The starting design is a 68-residue minibinder that lays its first two helices against its target, a phage gp6-like head-tail connector protein from Bacillota.

Target sequence: MDEKILLDLTKYRLGISTNVRDAYISAIIKATIKELEDEKGLKLESKNDNHVLFIADYCAWRYLSRDKDGAMPRDLQFRMHNLLVHNK

Starting design: SKEDEAARTLIRLFRRMYEDVAKNGYSKGFIKGLIESFSETAENMPNPEHRREAREIVSGLKEVLAKQ

Backbone model:
């Protein structure tokens, strides 16, 4: 995956224009990629727009949802399921 | 300095993420990725006190992972 593109998209989704938190957001991106590949078995493809956009939205959710007891939003859950079904 | 302020901001965010991970059920893959990225960031901090603080956070994440 192209982590620079993911960082830019995630920051755009969050409305963040500065670079002070880049190391933190990049950490969330790397952690998300690791989870999807190692735990979910998704074969991530950098040229697949659905993979790229999903990761950006997922990372934005993780960034905003710190210390919340809520589950992943239903829309995001459905998108993850569809990615896993289509990328076997 | 601006560099010290940025490092303190990152450490604060890393610590809050660690606290959330310690309280809630995060996947092993997500925790492993945090450990890898936070470790790289910590080792690149020029201020040794910041490196020590960031390393402590990484150690906490490793303990959480080991208990799963």
């Amino acid at each position: 995956m192209d982590e620079k593109i993911l960082l830019d998209l995630t920051k755009y989704r969050l409305g963040i224009s500065t670079n002070v938190r880049d190391a933190y957001i990049s950490a969330i991106i790397k952690a998300t990629i690791k989870e999807l590949e190692d735990e979910k078995g998704l074969k991530l493809e950098s040229k697949n727009d659905n993979h790229v956009l999903f990761i950006a939205d997922y990372c934005a959710w993780r960034y905003l949802s710190r210390d919340k007891d809520g589950a992943m939003p239903r829309d995001l859950q459905f998108r993850m399921h569809n990615l896993l079904v289509h990328n076997k | 300095s601006k560099e010290d302020e940025a490092a303190r901001t990152l450490i604060r965010l890393f610590r809050r993420m660690y606290e959330d991970v310690a309280k809630n059920g995060y996947s092993k893959g997500f925790i492993k990725g945090l450990i890898e990225s936070f470790s790289e960031t910590a080792e690149n901090m020029p201020n040794p006190e910041h490196r020590r603080e960031a390393r402590e956070i990484v150690s906490g994440l490793k303990e959480v992972l080991a208990k799963q």

On the binder's first helix, L10, L13, F14 and M17 gather around target Y24. On the second, F30, L34 and F38 cover a patch containing target A27 and A31. Between them, binder S27 and the backbone of G29 hydrogen-bond to target E35 and E39, respectively.

All structures and binding effects here are model predictions, and experiments might disagree. Each mutant is built on the running best, initially the starting design, and every mutation is in the binder.

## Mutant 1

Problem: K28 grazes target E39, while F30 rests on target A31, T32, E35 and R62. What is the expected binding outcome of K28->A + F30->W?

Solution: Probably much diminished binding. No reliable placement emerges, and the loss of charge cannot be separated from the gain in bulk.

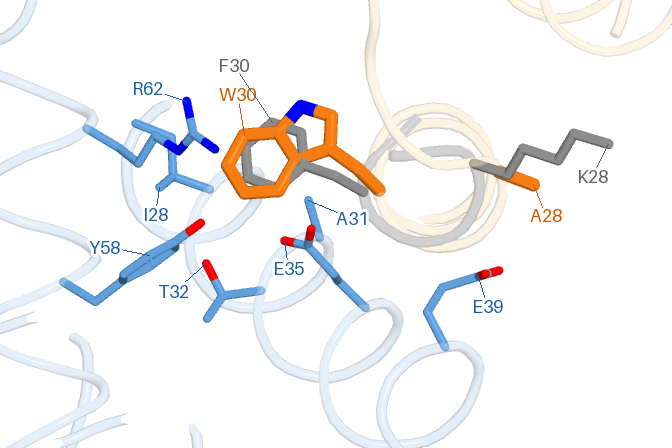
F30->W + K28->A, with old side chains gray, new ones orange, and target residues including A31, E35, E39 and R62 blue. These views use one predicted model apiece and draw its polar contacts as dashes; only those that persist from model to model count as bonds in the text.

## Mutant 2

Problem: On the first helix, T9 contacts target V20, and D20 sits near the like-charged target D67. How does T9->M + D20->Y stack up against the running best?

Solution: Behind it in predicted binding, with no convincing pose. Any relief from charge repulsion seems insufficient to offset the pair's costs.

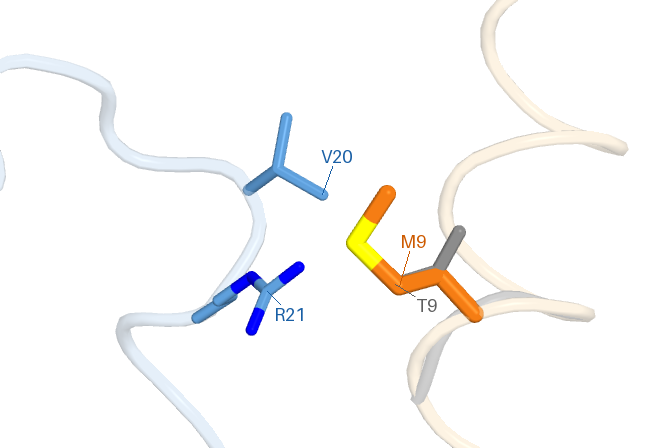
T9->M overlaid on the earlier pose, beside target V20 and R21.

## Mutant 3

Problem: A6 brushes target V20, D20 neighbours target D67, and loop residue S27 hydrogen-bonds to target E35. True or false: A6->L + D20->E + S27->T weakens binding.

Solution: True, it is predicted to bind far less tightly, and its placement is uncertain. Threonine keeps a hydroxyl but might crowd the loop, though either other mutation could be responsible.

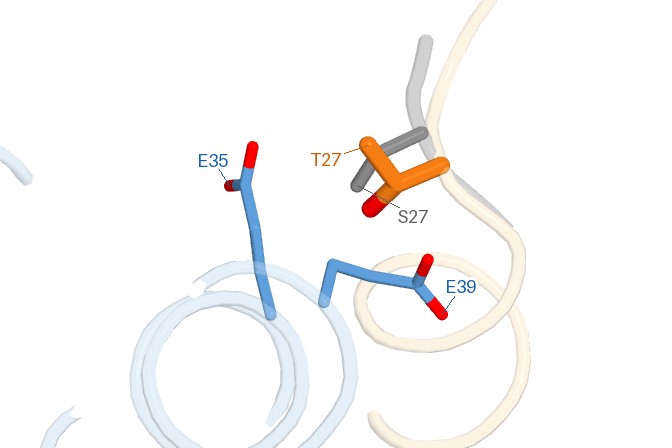
S27->T beside target E35 and E39.

## Mutant 4

Problem: L13 lies against target R21 and Y24, and loop residue N24 skims target D67. Would you expect L13->V + N24->D to destabilise the complex?

Solution: Yes, it is likely severely destabilised, with no clear pose. Valine may reach less well, and aspartate could repel target D67.

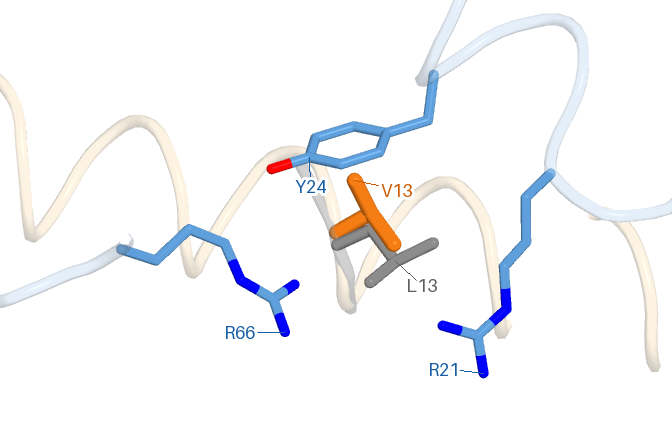
L13->V overlaid on the earlier pose, with target R21, Y24 and R66.

## Mutant 5

Problem: F14 touches target Y24, R16 sits near target R66, and E36 forms a salt bridge with target K34. Any binding benefit from F14->V + R16->K + E36->I?

Solution: None, it's a predicted liability. The binder relocates, with V14 on target L53, K16 bridging to target D49 and I36 on target D75. Losing a ring and a charge pair may loosen the original arrangement.

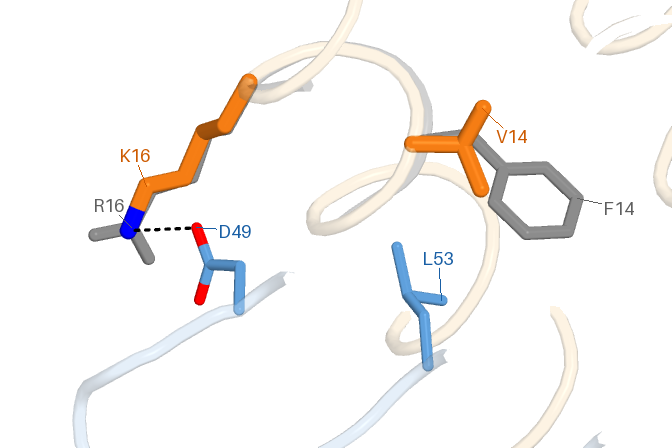
R16->K + F14->V near target D49 and L53, with the old binder overlaid on the mutant's pose.

## Mutant 6

Problem: L10 meets target R21, A23 and Y24, while Y26 and F30 both contact target R62. What is the expected outcome of L10->F + Y26->F + F30->I?

Solution: Probably far weaker binding, without a dependable pose. A ring may crowd position 10, or isoleucine may fail to cover the surface beneath F30.

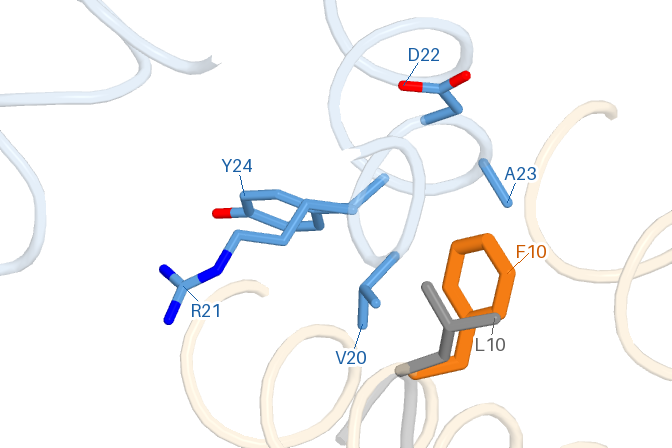
L10->F overlaid on the earlier pose, near target R21, A23 and Y24.

## Mutant 7

Problem: L13 contacts target R21 and Y24, while E40 and T41 on the second helix just reach target K30 and A23, respectively. How does L13->Y + E40->W + T41->M compare with the running best?

Solution: Far behind it in predicted binding. No placement is trustworthy, perhaps because three larger side chains hold the helices off the target.

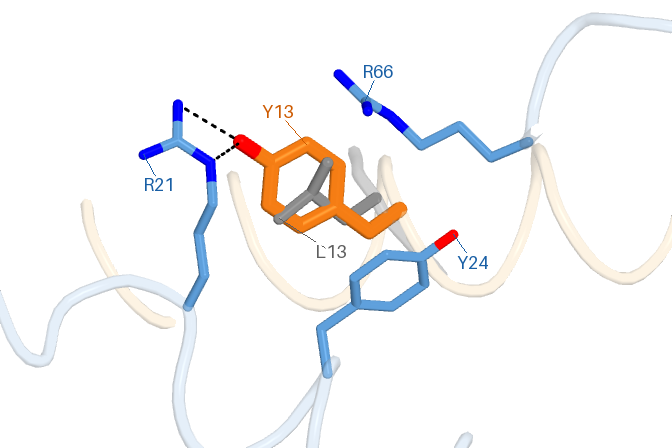
L13->Y among target R21, Y24 and R66.

## Mutant 8

Problem: K23 forms a salt bridge with target D67, and S27 hydrogen-bonds to target E35. True or false: the K23->A + S27->R mutant binds less tightly.

Solution: True, by a wide predicted margin, and its position is unresolved. Alanine cannot keep the bridge, and arginine may be too long to replace serine, even beside acidic partners.

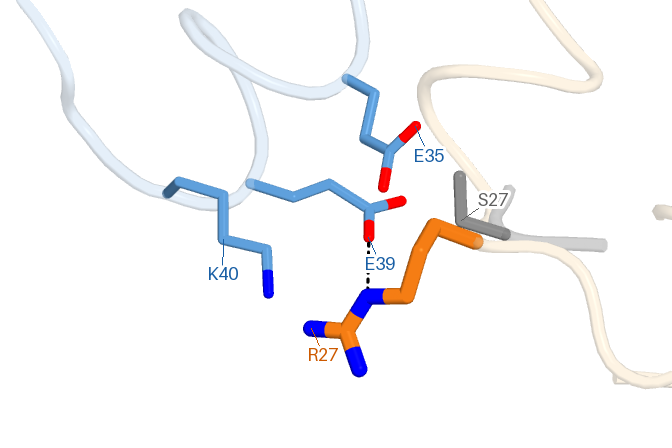
S27->R with target E35, E39 and K40.

## Mutant 9

Problem: L10 and L13 both press on target R21 and Y24, and S37 rests on target A27. Would you expect L10->A + L13->M + S37->G to destabilise the complex?

Solution: No, it is likely greatly stabilised, and all three mutations enter the running best. M13 keeps leucine's partners and adds target Y63, while A10 and G37 make only light contact. Binder T41 now settles against target A23, although binder M17 leaves target I28. Smaller residues and a flexible methionine may let the helices seat better, but no single mutation can take the credit.

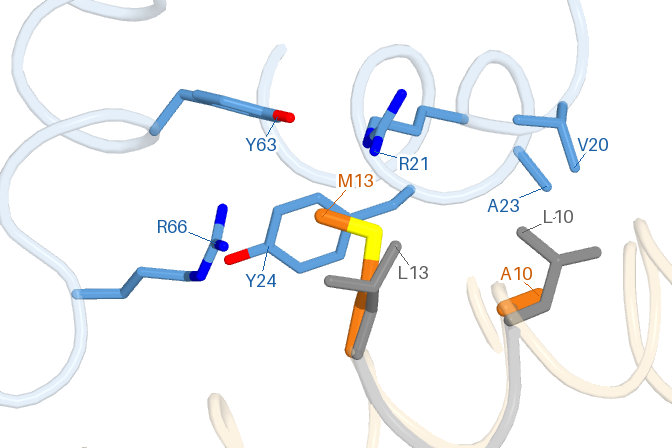
L13->M + L10->A with target R21, A23, Y24 and Y63.

## Mutant 10

Problem: M13 contacts target R21, Y24 and Y63, while G33 and G37 skim target A27 and K30. Any benefit from M13->L + G33->A + G37->S?

Solution: None, predicted binding falls. In a different pose, L13 meets target D49, A33 meets target D75 and R79, and S37 hydrogen-bonds to target D57. The glycines may permit a close approach that even small side chains hinder.

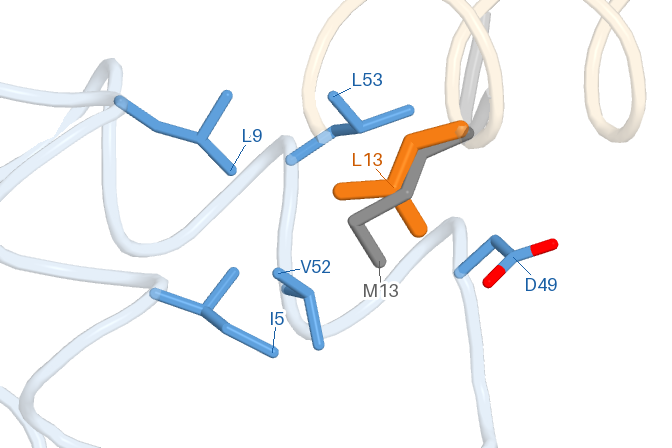
M13->L near target D49, V52 and L53, with the old binder overlaid on the mutant's pose.

## Mutant 11

Problem: On the first helix, E5 rests on target V20 and F14 on target Y24. What is the expected outcome of E5->L + F14->I?

Solution: Probably sharply diminished binding. L5 has no lasting contact, and I14 only grazes target Y24. A branched side chain may be a poor substitute for a broad ring against tyrosine.

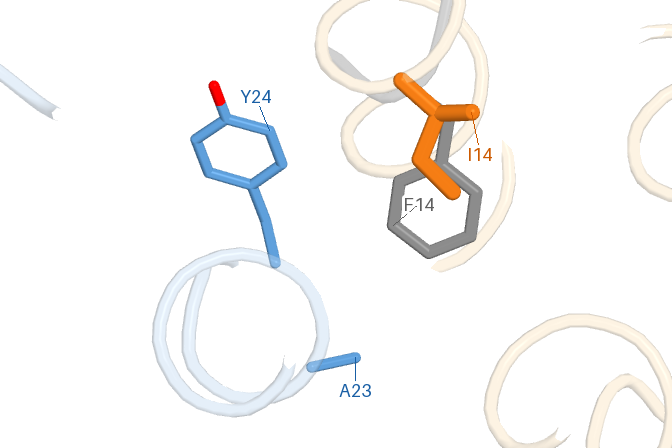
F14->I beside target A23 and Y24.

## Mutant 12

Problem: F30 covers target A31, T32, E35 and R62, and E36 pairs with target K34. How does F30->L + E36->D stack up against the running best?

Solution: Far behind in predicted binding, with no settled pose. Both mutations keep their general chemistry but lose reach, which may matter here.

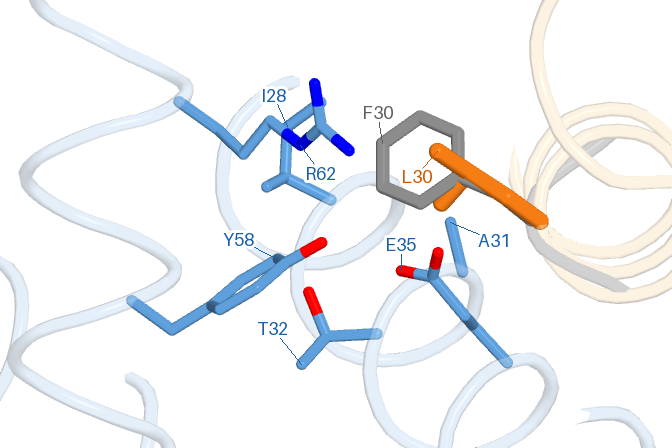
F30->L overlaid on the earlier pose, with target A31, T32, E35 and R62.

## Mutant 13

Problem: M13 sits against target Y24 and its neighbours, and F30 covers the patch around target A31. True or false: M13->L + F30->Q weakens binding.

Solution: True, the predicted loss is large. The binder moves, leaving L13 on target D49, V52 and L53 and Q30 without a steady partner. Polar glutamine probably cannot replace the ring's hydrophobic surface.

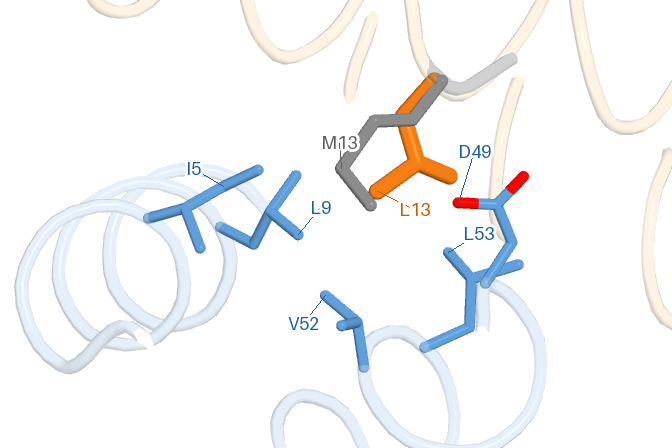
M13->L beside target D49, V52 and L53, with the old binder overlaid on the mutant's pose.

## Mutant 14

Problem: A6 lightly touches target V20, as D20 does target R66 and D67. Would you expect A6->V + D20->H to destabilise the complex?

Solution: Yes, likely by a lot. V6 remains marginal, H20 leans on target R66, and binder S27 loses its hydrogen bond to target E35. These modest shifts don't fully explain the drop.

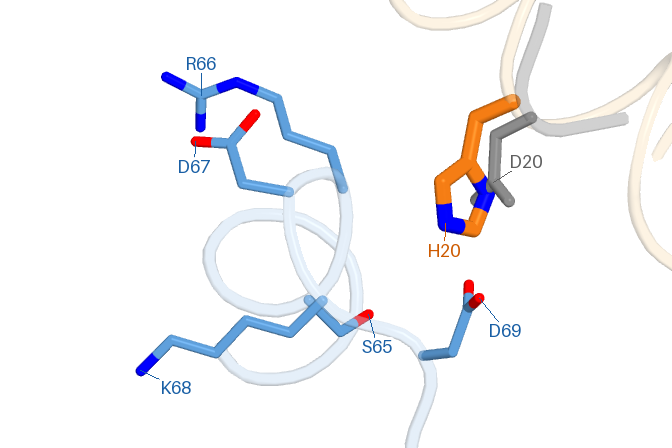
D20->H beside target R66, D67 and K68.

## Mutant 15

Problem: M13 contacts target R21, Y24 and Y63, and E40 now forms a salt bridge with target K30. Any benefit from M13->K + E40->D?

Solution: No predicted benefit and no harm, so neither is kept. K13 still rests on target Y24 despite the like charge of target R21, and D40 loses the bridge. Lysine's long carbon chain may partly stand in for methionine.

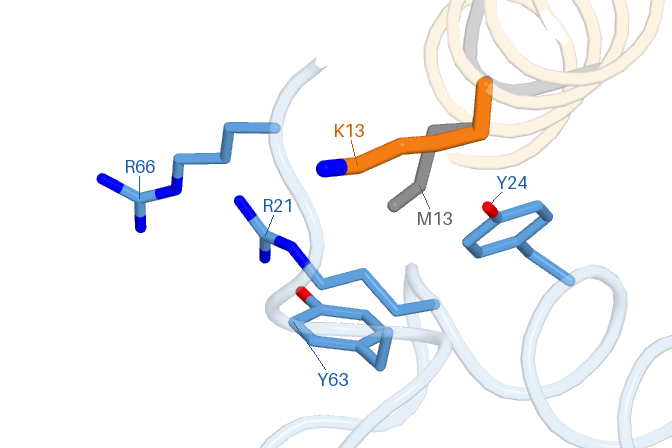
M13->K among target R21, Y24, Y63 and R66.

## Mutant 16

Problem: D20 brushes target R66 and D67, and E36 bridges to target K34. What is the expected outcome of D20->K + E36->R?

Solution: Probably diminished binding. The pose changes, with K20 disengaged and R36 against target D75, near target R13. Two charge reversals may suit the original site's basic residues poorly.

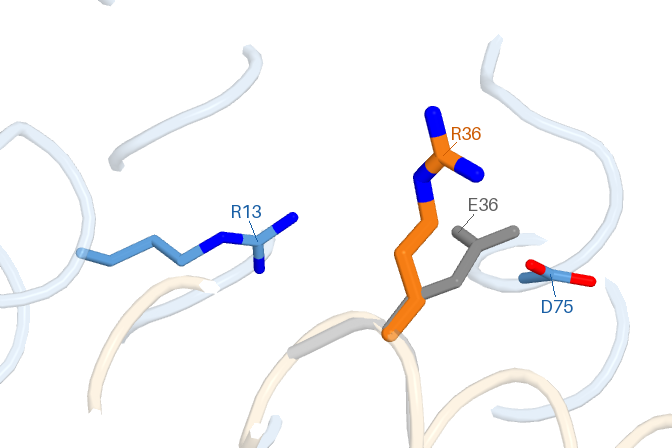
E36->R near target R13 and D75, with the old binder overlaid on the mutant's pose.

## Mutant 17

Problem: M13 touches target R21, Y24 and Y63, and F30 touches target A31, T32, E35 and R62. How does M13->D + F30->W compare with the running best?

Solution: Ahead in predicted binding, so both mutations carry forward. D13 stays against target Y24 and forms salt bridges with target R21 and R66. W30 covers target A31, T32 and R62, while binder E36 loses its bridge to target K34. Pairing an acid with two arginines plausibly helps, though neither mutation is tested alone. Tryptophan also appears in mutant 1, so that loss may reflect K28->A or the different surrounding sequence.

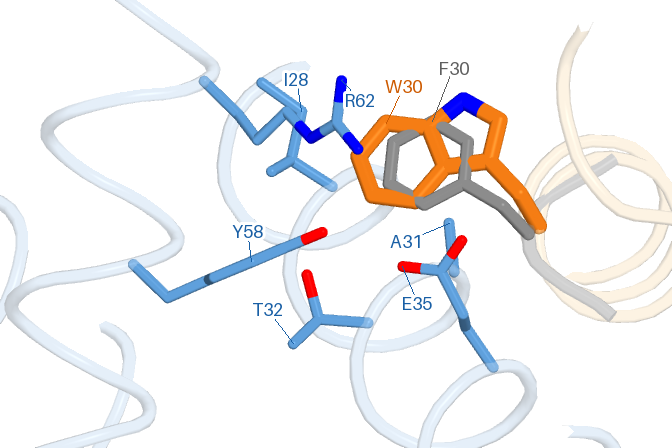
F30->W with target I28, A31, T32, E35, Y58 and R62.

## Mutant 18

Problem: A10 grazes target A23, Y26 grazes target R62, and K67 on the third helix has no steady partner. True or false: A10->L + Y26->E + K67->A weakens binding.

Solution: False, predicted binding is roughly equal, and the running best stays. L10 contacts target R21, A23 and Y24, and E26 bridges to target R62. However, E26 also approaches the acidic target E35, which loses its hydrogen bond with binder S27. Gains and losses may cancel.

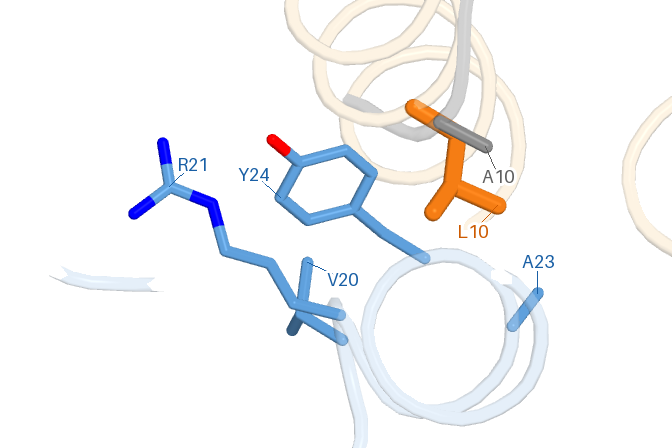
A10->L beside target V20, R21, A23 and Y24.

## Mutant 19

Problem: D20 just reaches target R66, and K28 just reaches target E39. Would you expect D20->Y + K28->N to destabilise the complex?

Solution: Yes, it is likely strongly destabilised. Both replacements keep those faint contacts, binder Y26 gains a hydrogen bond to target R62, and binder S27 loses its bond to target E35. The contacts explain little, though longer-range charge attraction may be lost.

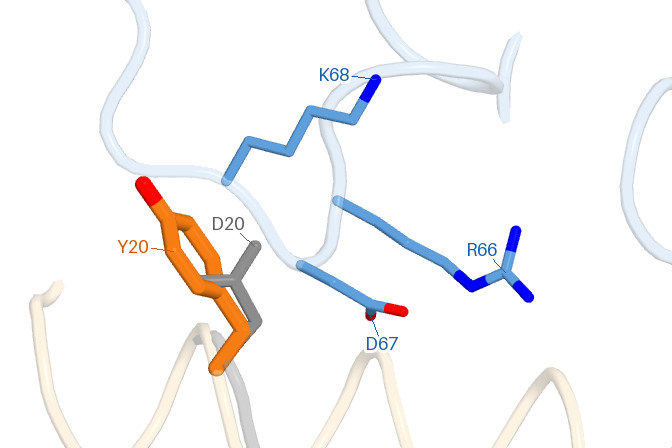
D20->Y beside target R66, D67 and K68.

## What this target wants

The overall best is mutant 17, predicted to bind far better than the start. Its net mutations are L10->A + L13->D + F30->W + S37->G.

Final design: SKEDEAARTAIRDFRRMYEDVAKNGYSKGWIKGLIEGFSETAENMPNPEHRREAREIVSGLKEVLAKQ

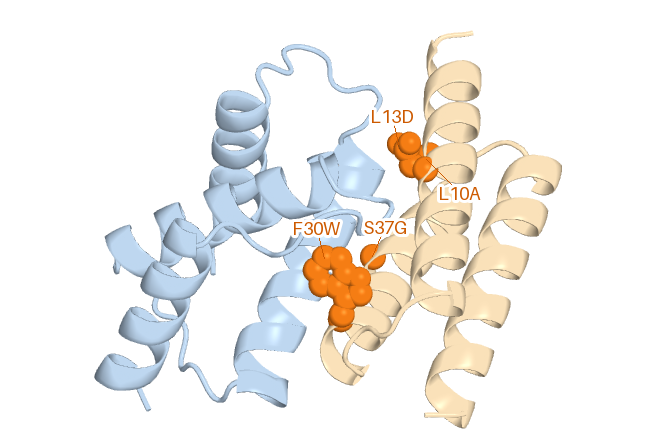
The final complex, with the target pale blue, the binder pale orange and side chains that differ from the start as orange spheres.

On the binder's first helix, the predictions favor aromatic F14 and hydrophobic M17 against target Y24, with aspartate at position 13 pairing with target R21 and R66. Methionine and lysine are also workable at 13, and position 10 appears to accept alanine or leucine.

On the second helix, they favor an aromatic ring at 30 over target A31, T32 and R62, hydrophobic L34 and F38 against target A27, and glycines at 33 and 37. Around the loop, binder S27 and the G29 backbone supply hydrogen bonds to target E35 and E39.

The predictions discourage removing the rings at binder positions 14 and 30, enlarging S27, or replacing D20 or K28, however peripheral those two look. Every mutant doing so falls behind, but each carries other mutations too, so these are patterns rather than isolated effects.